Side-chain edits in a minibinder against a Streptomyces SH3 domain protein

The site on this bacterial SH3 domain protein from Streptomyces posed a problem of mixed chemistry. Its strands presented backbone groups able to hydrogen-bond, among tyrosine, histidine, serine and asparagine side chains. A binder had to cover the rings without leaving the polar groups unpaired. All structures and binding effects described here, however plausible, were computed and not measured.

Target sequence: MLGRNTKRTLALTGASAALLGAALMSSAPATADTAVVAWTHGKVHAGPALGERVVSHVNNGYSYNGQCWLEGDLVNDKGISNRNWVRLKLNSGGIGYVSAIYLKGNDKGNVPNHC

Starting binder, 76 residues: DPDESYEFYDDDGNGAKIDLYIDGDEAYIIIAIRKKDDEDAPWNYIESVDIVELSEAEERFDELIEIAKEKLAALQ

Here is the predicted structure of the unmutated complex.
């Protein structure tokens, strides 16, 4: 049989870890994102404030990657009022913030981690 | 409640959906994917695109259908 796969880019792992020990805060344990589901339309902003640029949208029935929650501007809409926002990891690789009032679940969109 | 919606599936049953929302003078499109094993699950958001000129919403919608086909194919 021929050489099954000639390729081998065996990368070198010269990964040097030369001294990771110095990189103190990089060792935080990875926390899984929480799937959050919107129940109505909400604008996703570049920061947790209504005056920040709109970078995306949530709407009923879609799920998003919620990283953590934090307090920001008070949002009063649809008879609900809340200062909690959820930071979303967007599929473009960027970050966005949406008021938790537009998310199903508790007053933090069921996101457990505080930012 | 999208104003226009297009949904399609690959041969394995994975789906893509493109929804257009028009709210006054603003419009935006959401593209989402759902794997076959999650048929009852919410659609997983992929991208949202704002429509600057409302009169171009339909053309932009058609363009984004092709993007959604590419993203669905990339799941394989």

In the starting model, binder Trp43 and Tyr45 made backbone hydrogen bonds along target Gly61 and Ser63. Binder Lys17, Asp19, Ile30, Ala32 and Trp43 gathered around target Tyr62, while binder Tyr21 and Tyr28 met target Asn59. Each mutant was built from the running best, initially this design, and compared with it.

Once Y45A/I51H was introduced, the binder was predicted to bind more tightly. Binder Ala45 gave up the tyrosine's hydrogen bond to target Ser56 but kept its backbone bonds to Ser63 and Asn91, and lay against Tyr62 and Tyr64. In a binder loop, His51 hydrogen-bonded to the backbone of target Val54, which isoleucine's side chain cannot do. The pose shifted, with binder Asp50 taking up target Ser56 and binder Glu26 losing its salt bridge to target Lys43. Both edits were carried forward.

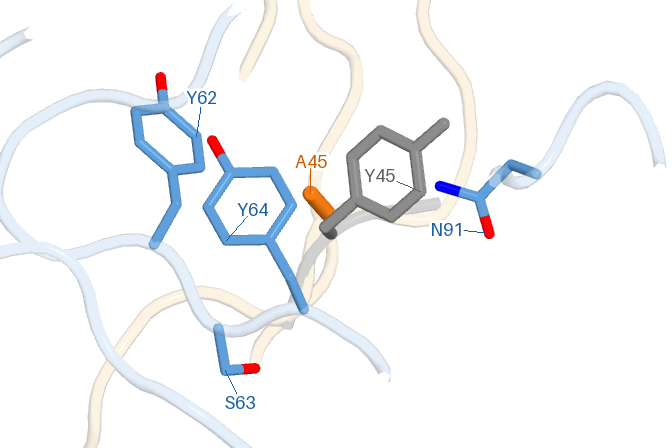
Y45A beside target Tyr62, Ser63, Tyr64 and Asn91, with the old side chain gray, the new one orange and target residues blue. In every panel, a dashed line is a polar contact in that particular model; the text counts only contacts that most of the models share.

Predicted binding after W43Q/A45L/I46Y/D50R was far worse than that of the running best, and no reliable pose emerged. The edits removed the indole that covered target Tyr62, enlarged two more side chains on the same binder strand, and reversed the charge facing target Ser56. Any of these could have been responsible.

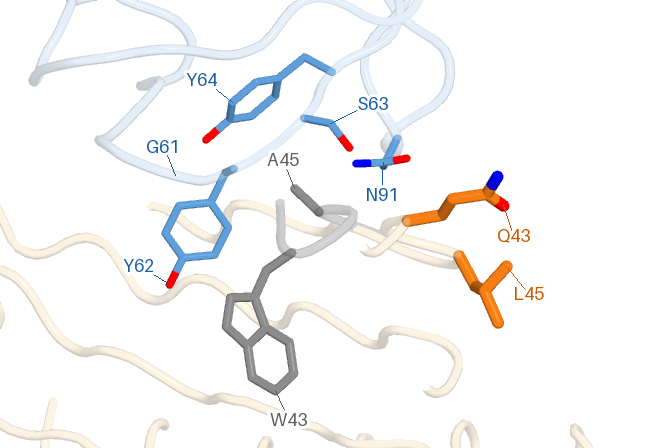
A45L and W43Q, overlaid on the earlier pose near target Gly61 to Tyr64 and Asn91.

The computed effect of S5Y/K17M/Y21Q/W43L was to weaken binding greatly, leaving the binder's placement uncertain. Binder Ser5 had made no lasting contact, but Lys17 and Trp43 had rested on target Tyr62, and Tyr21 on target Asn59. Losing two aromatic rings plausibly removed too much flat contact surface.

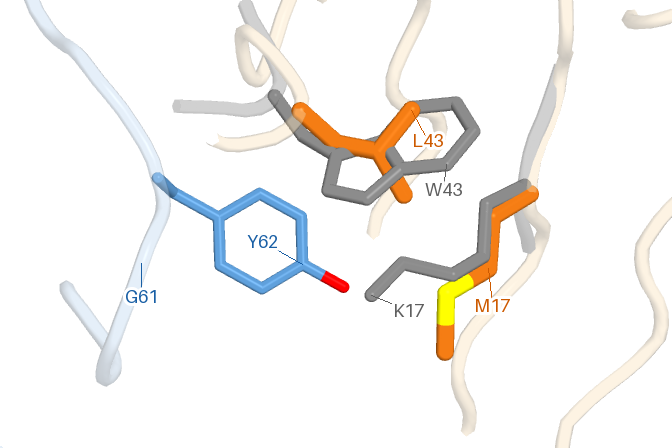
W43L and K17M, overlaid on the earlier pose near target Gly61 and Tyr62.

With N44D/A45L, the modelled hold on the target loosened sharply, and no pose could be trusted. Binder Asn44 had only grazed target Ser63, whereas Ala45 sat against target Tyr62 and Tyr64. A branched leucine may have crowded the paired strands, although the original tyrosine had fitted and the new charge could also have mattered.

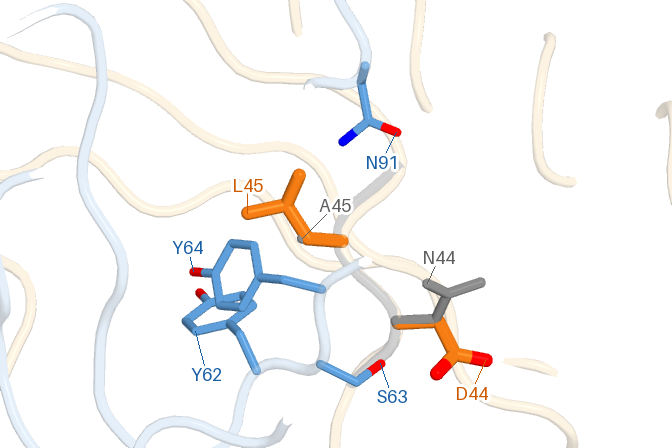
A45L and N44D, overlaid on the earlier pose near target Tyr62, Ser63, Tyr64 and Asn91.

With K17R/A45R/I46F/E58R included, the binder was expected to underperform the running best by a wide margin. No dependable pose was found. Arginine put a long, charged chain where binder Ala45 had met the target's tyrosines, a plausible liability, though the edits facing target Tyr62 and Asn91 and in the binder's helix could not be cleared.

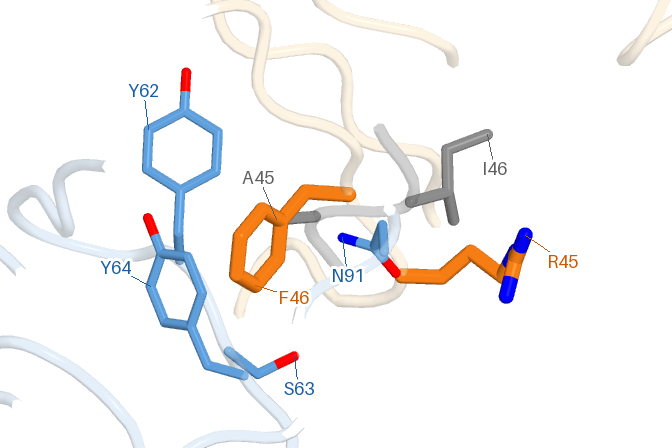
A45R and I46F, overlaid on the earlier pose near target Tyr62, Ser63, Tyr64 and Asn91.

Binding was evaluated for F8I/E58Y, which was predicted to help. Neither binder position, in the first strand and the helix respectively, held a steady target contact before or after. The pose shifted, but the contacts did not explain the gain. Both edits were carried forward.

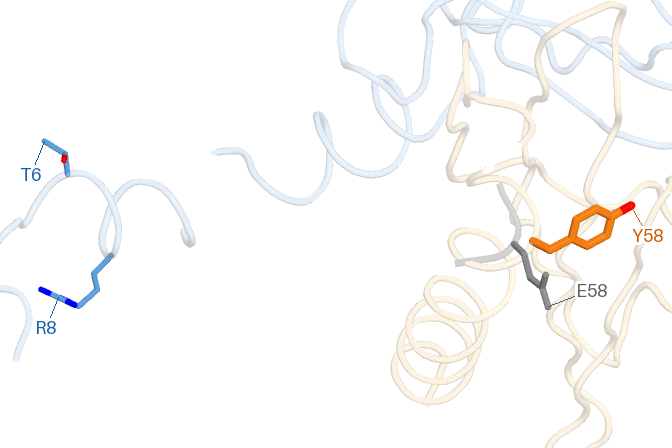
E58Y, with target Thr6 and Arg8.

Once Y21A/I30L was introduced, the binder became a far weaker predicted binder with no well-defined pose. Alanine removed the ring that had lain on target Asn59, and leucine moved the branch point of a side chain resting on target Tyr62. Either could have spoiled the fit.

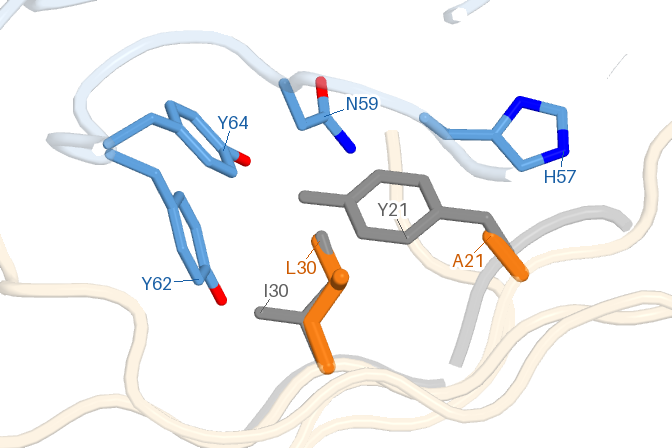
I30L and Y21A, with target His57, Asn59, Tyr62 and Tyr64.

Computed binding after I33L/V52I was on par with that of the running best, which was retained. Although the pose moved, these conservative swaps in a binder strand and loop involved no persistent target contact, old or new.

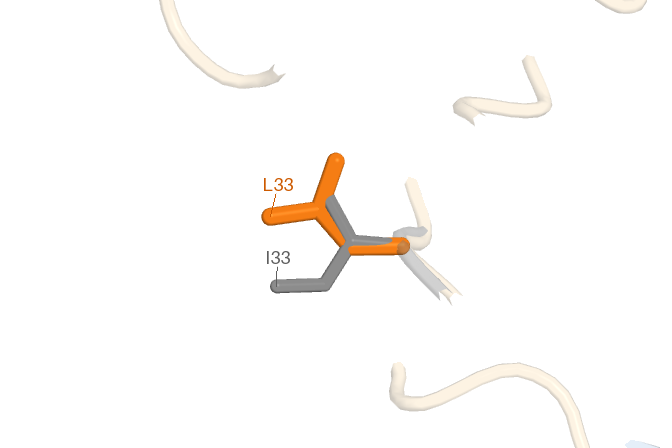
I33L, with no target residue close enough to be drawn.

What D50N/Y58E did to predicted binding was weaken it. In a shifted pose, binder Asn50 still lay on target Ser56 but hydrogen-bonded to the Val55 backbone instead of the serine. Binder position 58 stayed out of steady contact, and the loss could not be assigned to either edit.

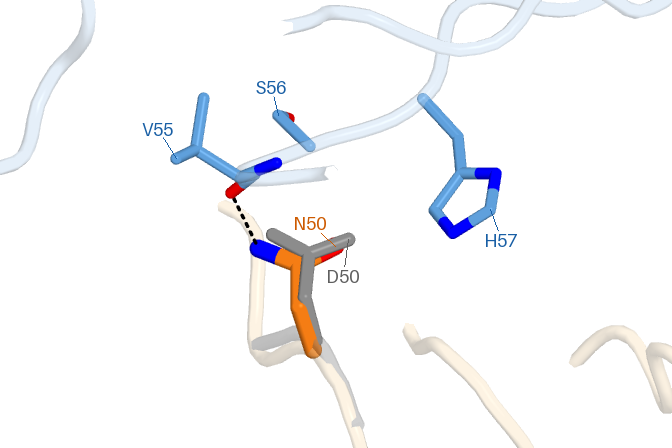
D50N, with target Val55, Ser56 and His57.

With D23E/Y58E, the binder's computed hold loosened. Binder Glu23, like the shorter aspartate, only skimmed target His41, Lys43 and His57, while Glu58 brushed target Met1 and Leu2 as the pose moved. Sharing Y58E with the previous mutant cast suspicion on that edit, but the contacts offered no mechanism.

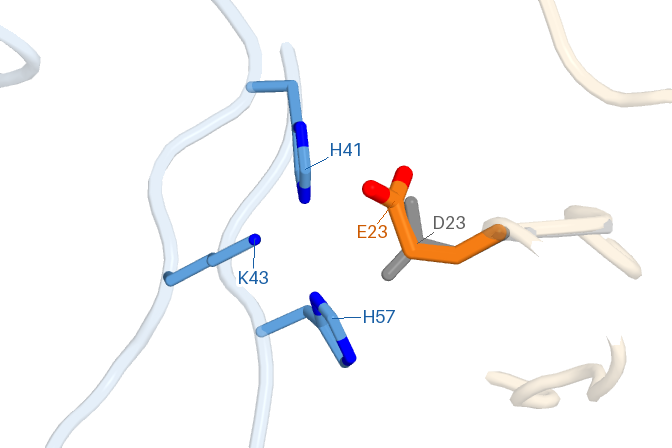
D23E, with target His41, Lys43 and His57.

Carrying I30L/I46H, the binder was predicted to fall far short of the running best. Binder Leu30 still reached target Tyr62, and His46 was as marginal to target Asn91 as isoleucine had been. However, the pose shifted, binder Asp19 and Trp43 stopped packing against Tyr62, and binder Asp50 lost its hydrogen bond to target Ser56. Both mutants containing I30L had fared badly, suggesting that isoleucine's shape supported the cluster around Tyr62.

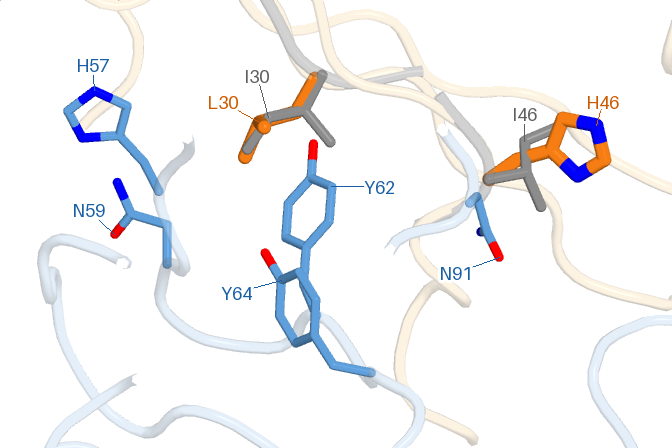
I30L and I46H, with target His57, Asn59, Tyr62, Tyr64 and Asn91.

Modelling of D19E/A45G indicated that it hurt binding severely, and gave no credible pose. Lengthening binder Asp19 may have misplaced the carboxylate that hydrogen-bonded to target Tyr62. Glycine at binder position 45 removed the methyl against the target's tyrosines and may have made the pairing strand too flexible.

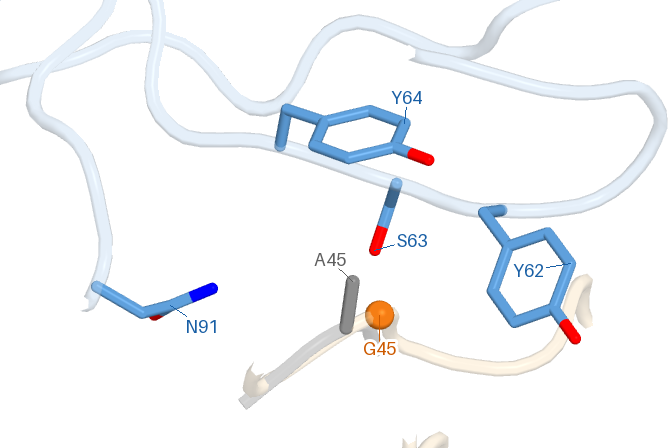
A45G, overlaid on the earlier pose near target Tyr62, Ser63, Tyr64 and Asn91.

Once D38E/L64Q was introduced, the binder was predicted to be neither tighter nor weaker, and the edits were not kept. These binder loop and helix positions had no stable target contacts in either form. Binder Lys17 left target Tyr62 as the pose shifted, suggesting that this contact was dispensable.

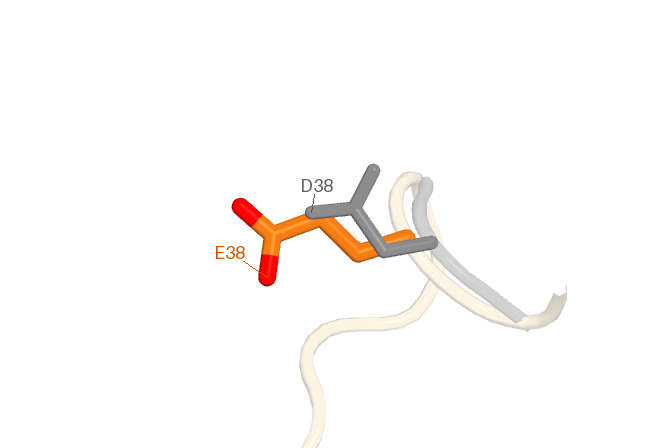
D38E, with no target residue close enough to be drawn.

Predicted binding after Y21F/I46V was better than that of the running best. Binder Phe21 lay on target Asn59 as tyrosine had, so the hydroxyl appeared unnecessary. Binder Val46 remained at the fringe of target Asn91, and Ala45 slipped off target Tyr62 in the adjusted pose. No new contact accounted for the gain. Both edits were carried forward.

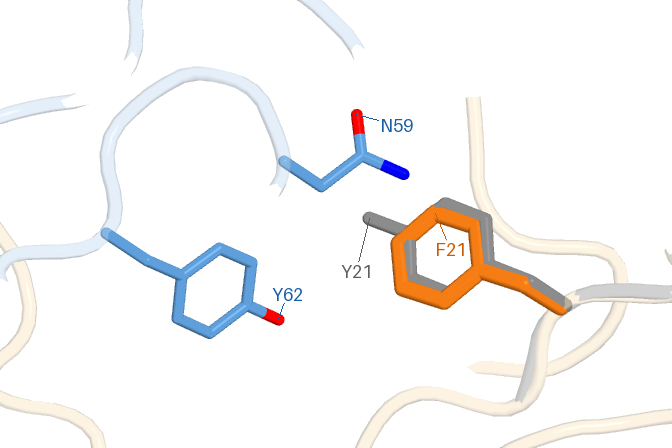
Y21F, with target Asn59 and Tyr62.

The modelled effect of E4H/D11L/D12S/K69V was to weaken binding greatly. Yet binder His4 gained a hydrogen bond to the target Gly3 backbone and lay against Arg4, and binder Leu11 newly met target Ala11 and Thr13. Binder Ser12 made no steady contact, and Val69 only grazed target Leu12. The contacts did not explain the loss, though replacing loop aspartates might have strained the binder's fold.

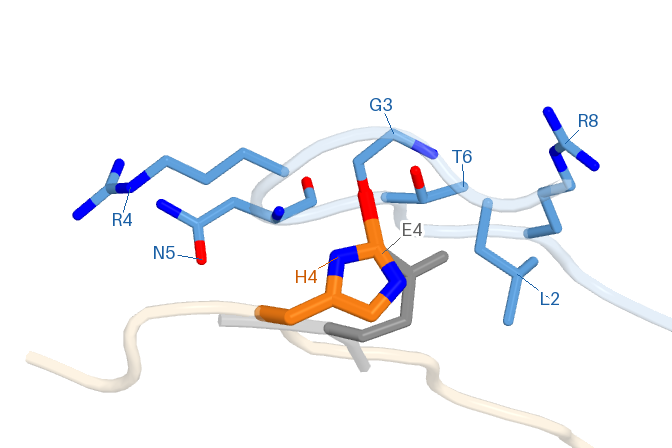
E4H, with target Leu2 to Thr6 and Arg8.

With Y6V/A32G/N44V/D50N, the predicted hold on the target tightened greatly. Binder Val6 nestled against target Arg8 and Leu10, where tyrosine had made no lasting contact. Binder Ile8 also gained target Leu10, and Leu72 gained target Leu12. Binder Gly32 largely withdrew from target Tyr62, as did Lys17, while Val44 stayed peripheral to target Ser63 and Asn50 exchanged the hydrogen bond to target Ser56 for one to the Val55 backbone. The new nonpolar packing was a plausible cause, particularly since D50N had earlier belonged to a weaker mutant, but no edit was isolated. All four were carried forward.

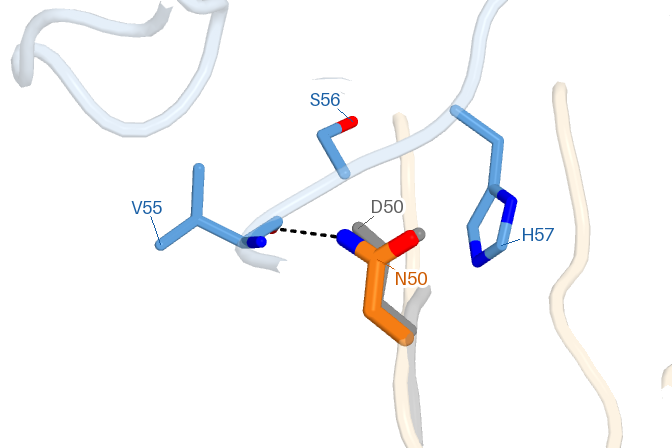
D50N, with target Val55, Ser56 and His57.

With I33L/E47A included, the binder was expected to track the running best closely, and the edits were not kept. Binder position 33 remained away from the target, and Ala47 touched target Asn91 as lightly as glutamate had. A new backbone hydrogen bond between binder Asp3 and target Thr6 brought no evident benefit.

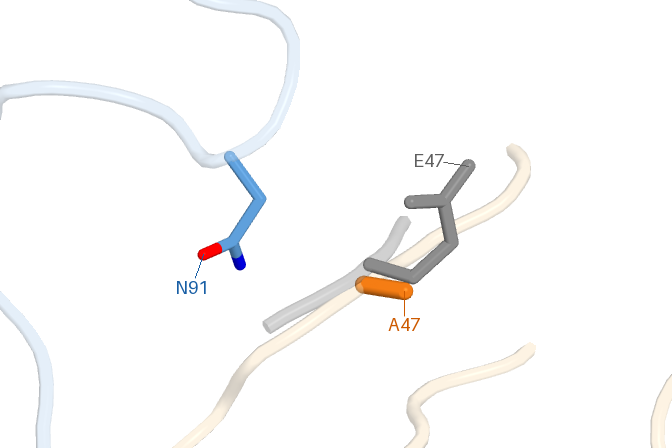
E47A, with target Asn91.

Binding was computed for I33L/Y58E, which neither helped nor hurt and was set aside. Binder Leu33 again made no steady contact, and Glu58 lay on target Leu2, whereas tyrosine had skimmed Gly3 and Arg4. Binder Glu4 traded its hydrogen bond to target Thr6 for contact with Leu2, and binder Asp3 paired with the Thr6 backbone. Any cost of Y58E thus seemed to depend on the surrounding design.

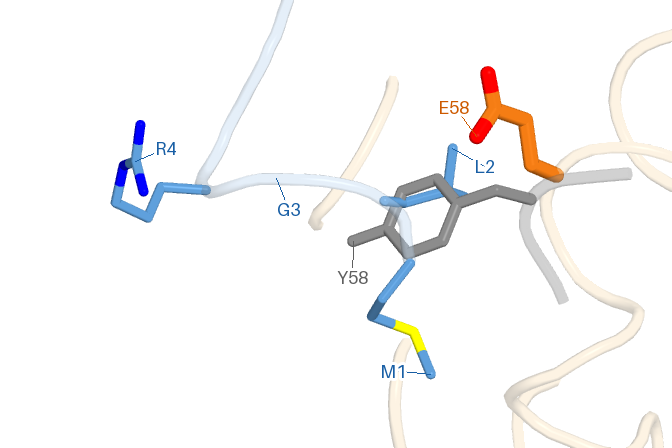
Y58E, with target Met1, Leu2, Gly3 and Arg4.

The best design overall was the Y6V/A32G/N44V/D50N mutant, which also carried Y45A/I51H, F8I/E58Y and Y21F/I46V. It was predicted to bind far better than the starting design, with a confidently modelled interface.

Final sequence: DPDESVEIYDDDGNGAKIDLFIDGDEAYIIIGIRKKDDEDAPWVAVESVNHVELSEAYERFDELIEIAKEKLAALQ

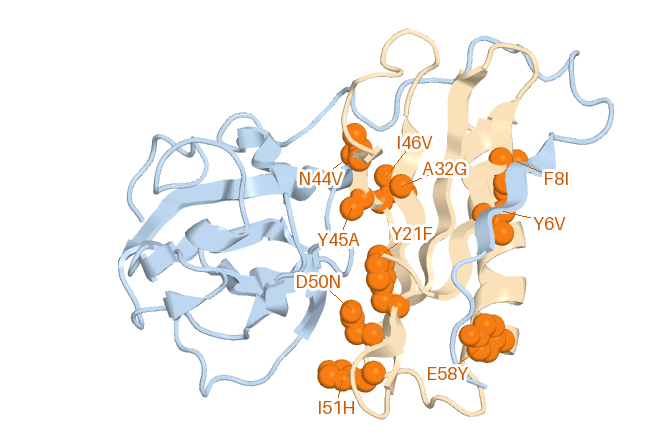
The final complex, with the target pale blue, the binder pale orange and side chains that differ from the start as orange spheres.

The predictions favored a binder that paired backbones with the target in two places. Binder Trp43 and Ala45 ran along target Gly61 and Ser63, and binder residues 3 to 9 ran along target Asn5 to Leu12. In the latter region, aliphatic side chains at binder positions 6, 8 and 72 suited target Leu10 and Leu12. Target Tyr62 was best served by tryptophan at binder position 43, isoleucine at 30 and a short, hydrogen-bonding aspartate at 19. The favored design also offered a ring at 21 for target Asn59, Tyr28 to hydrogen-bond with target His41 and Asn59, and polar side chains at 50 and 51 for the backbone of target Val55 and Val54.

The predictions disfavored mutants that lost the rings at binder positions 21 or 43, put leucine at 30 or glutamate at 19, placed leucine, arginine or glycine at 45, or put an aromatic side chain at 46. These preferences were inferred from combined edits, and additional contacts alone did not ensure better predicted binding.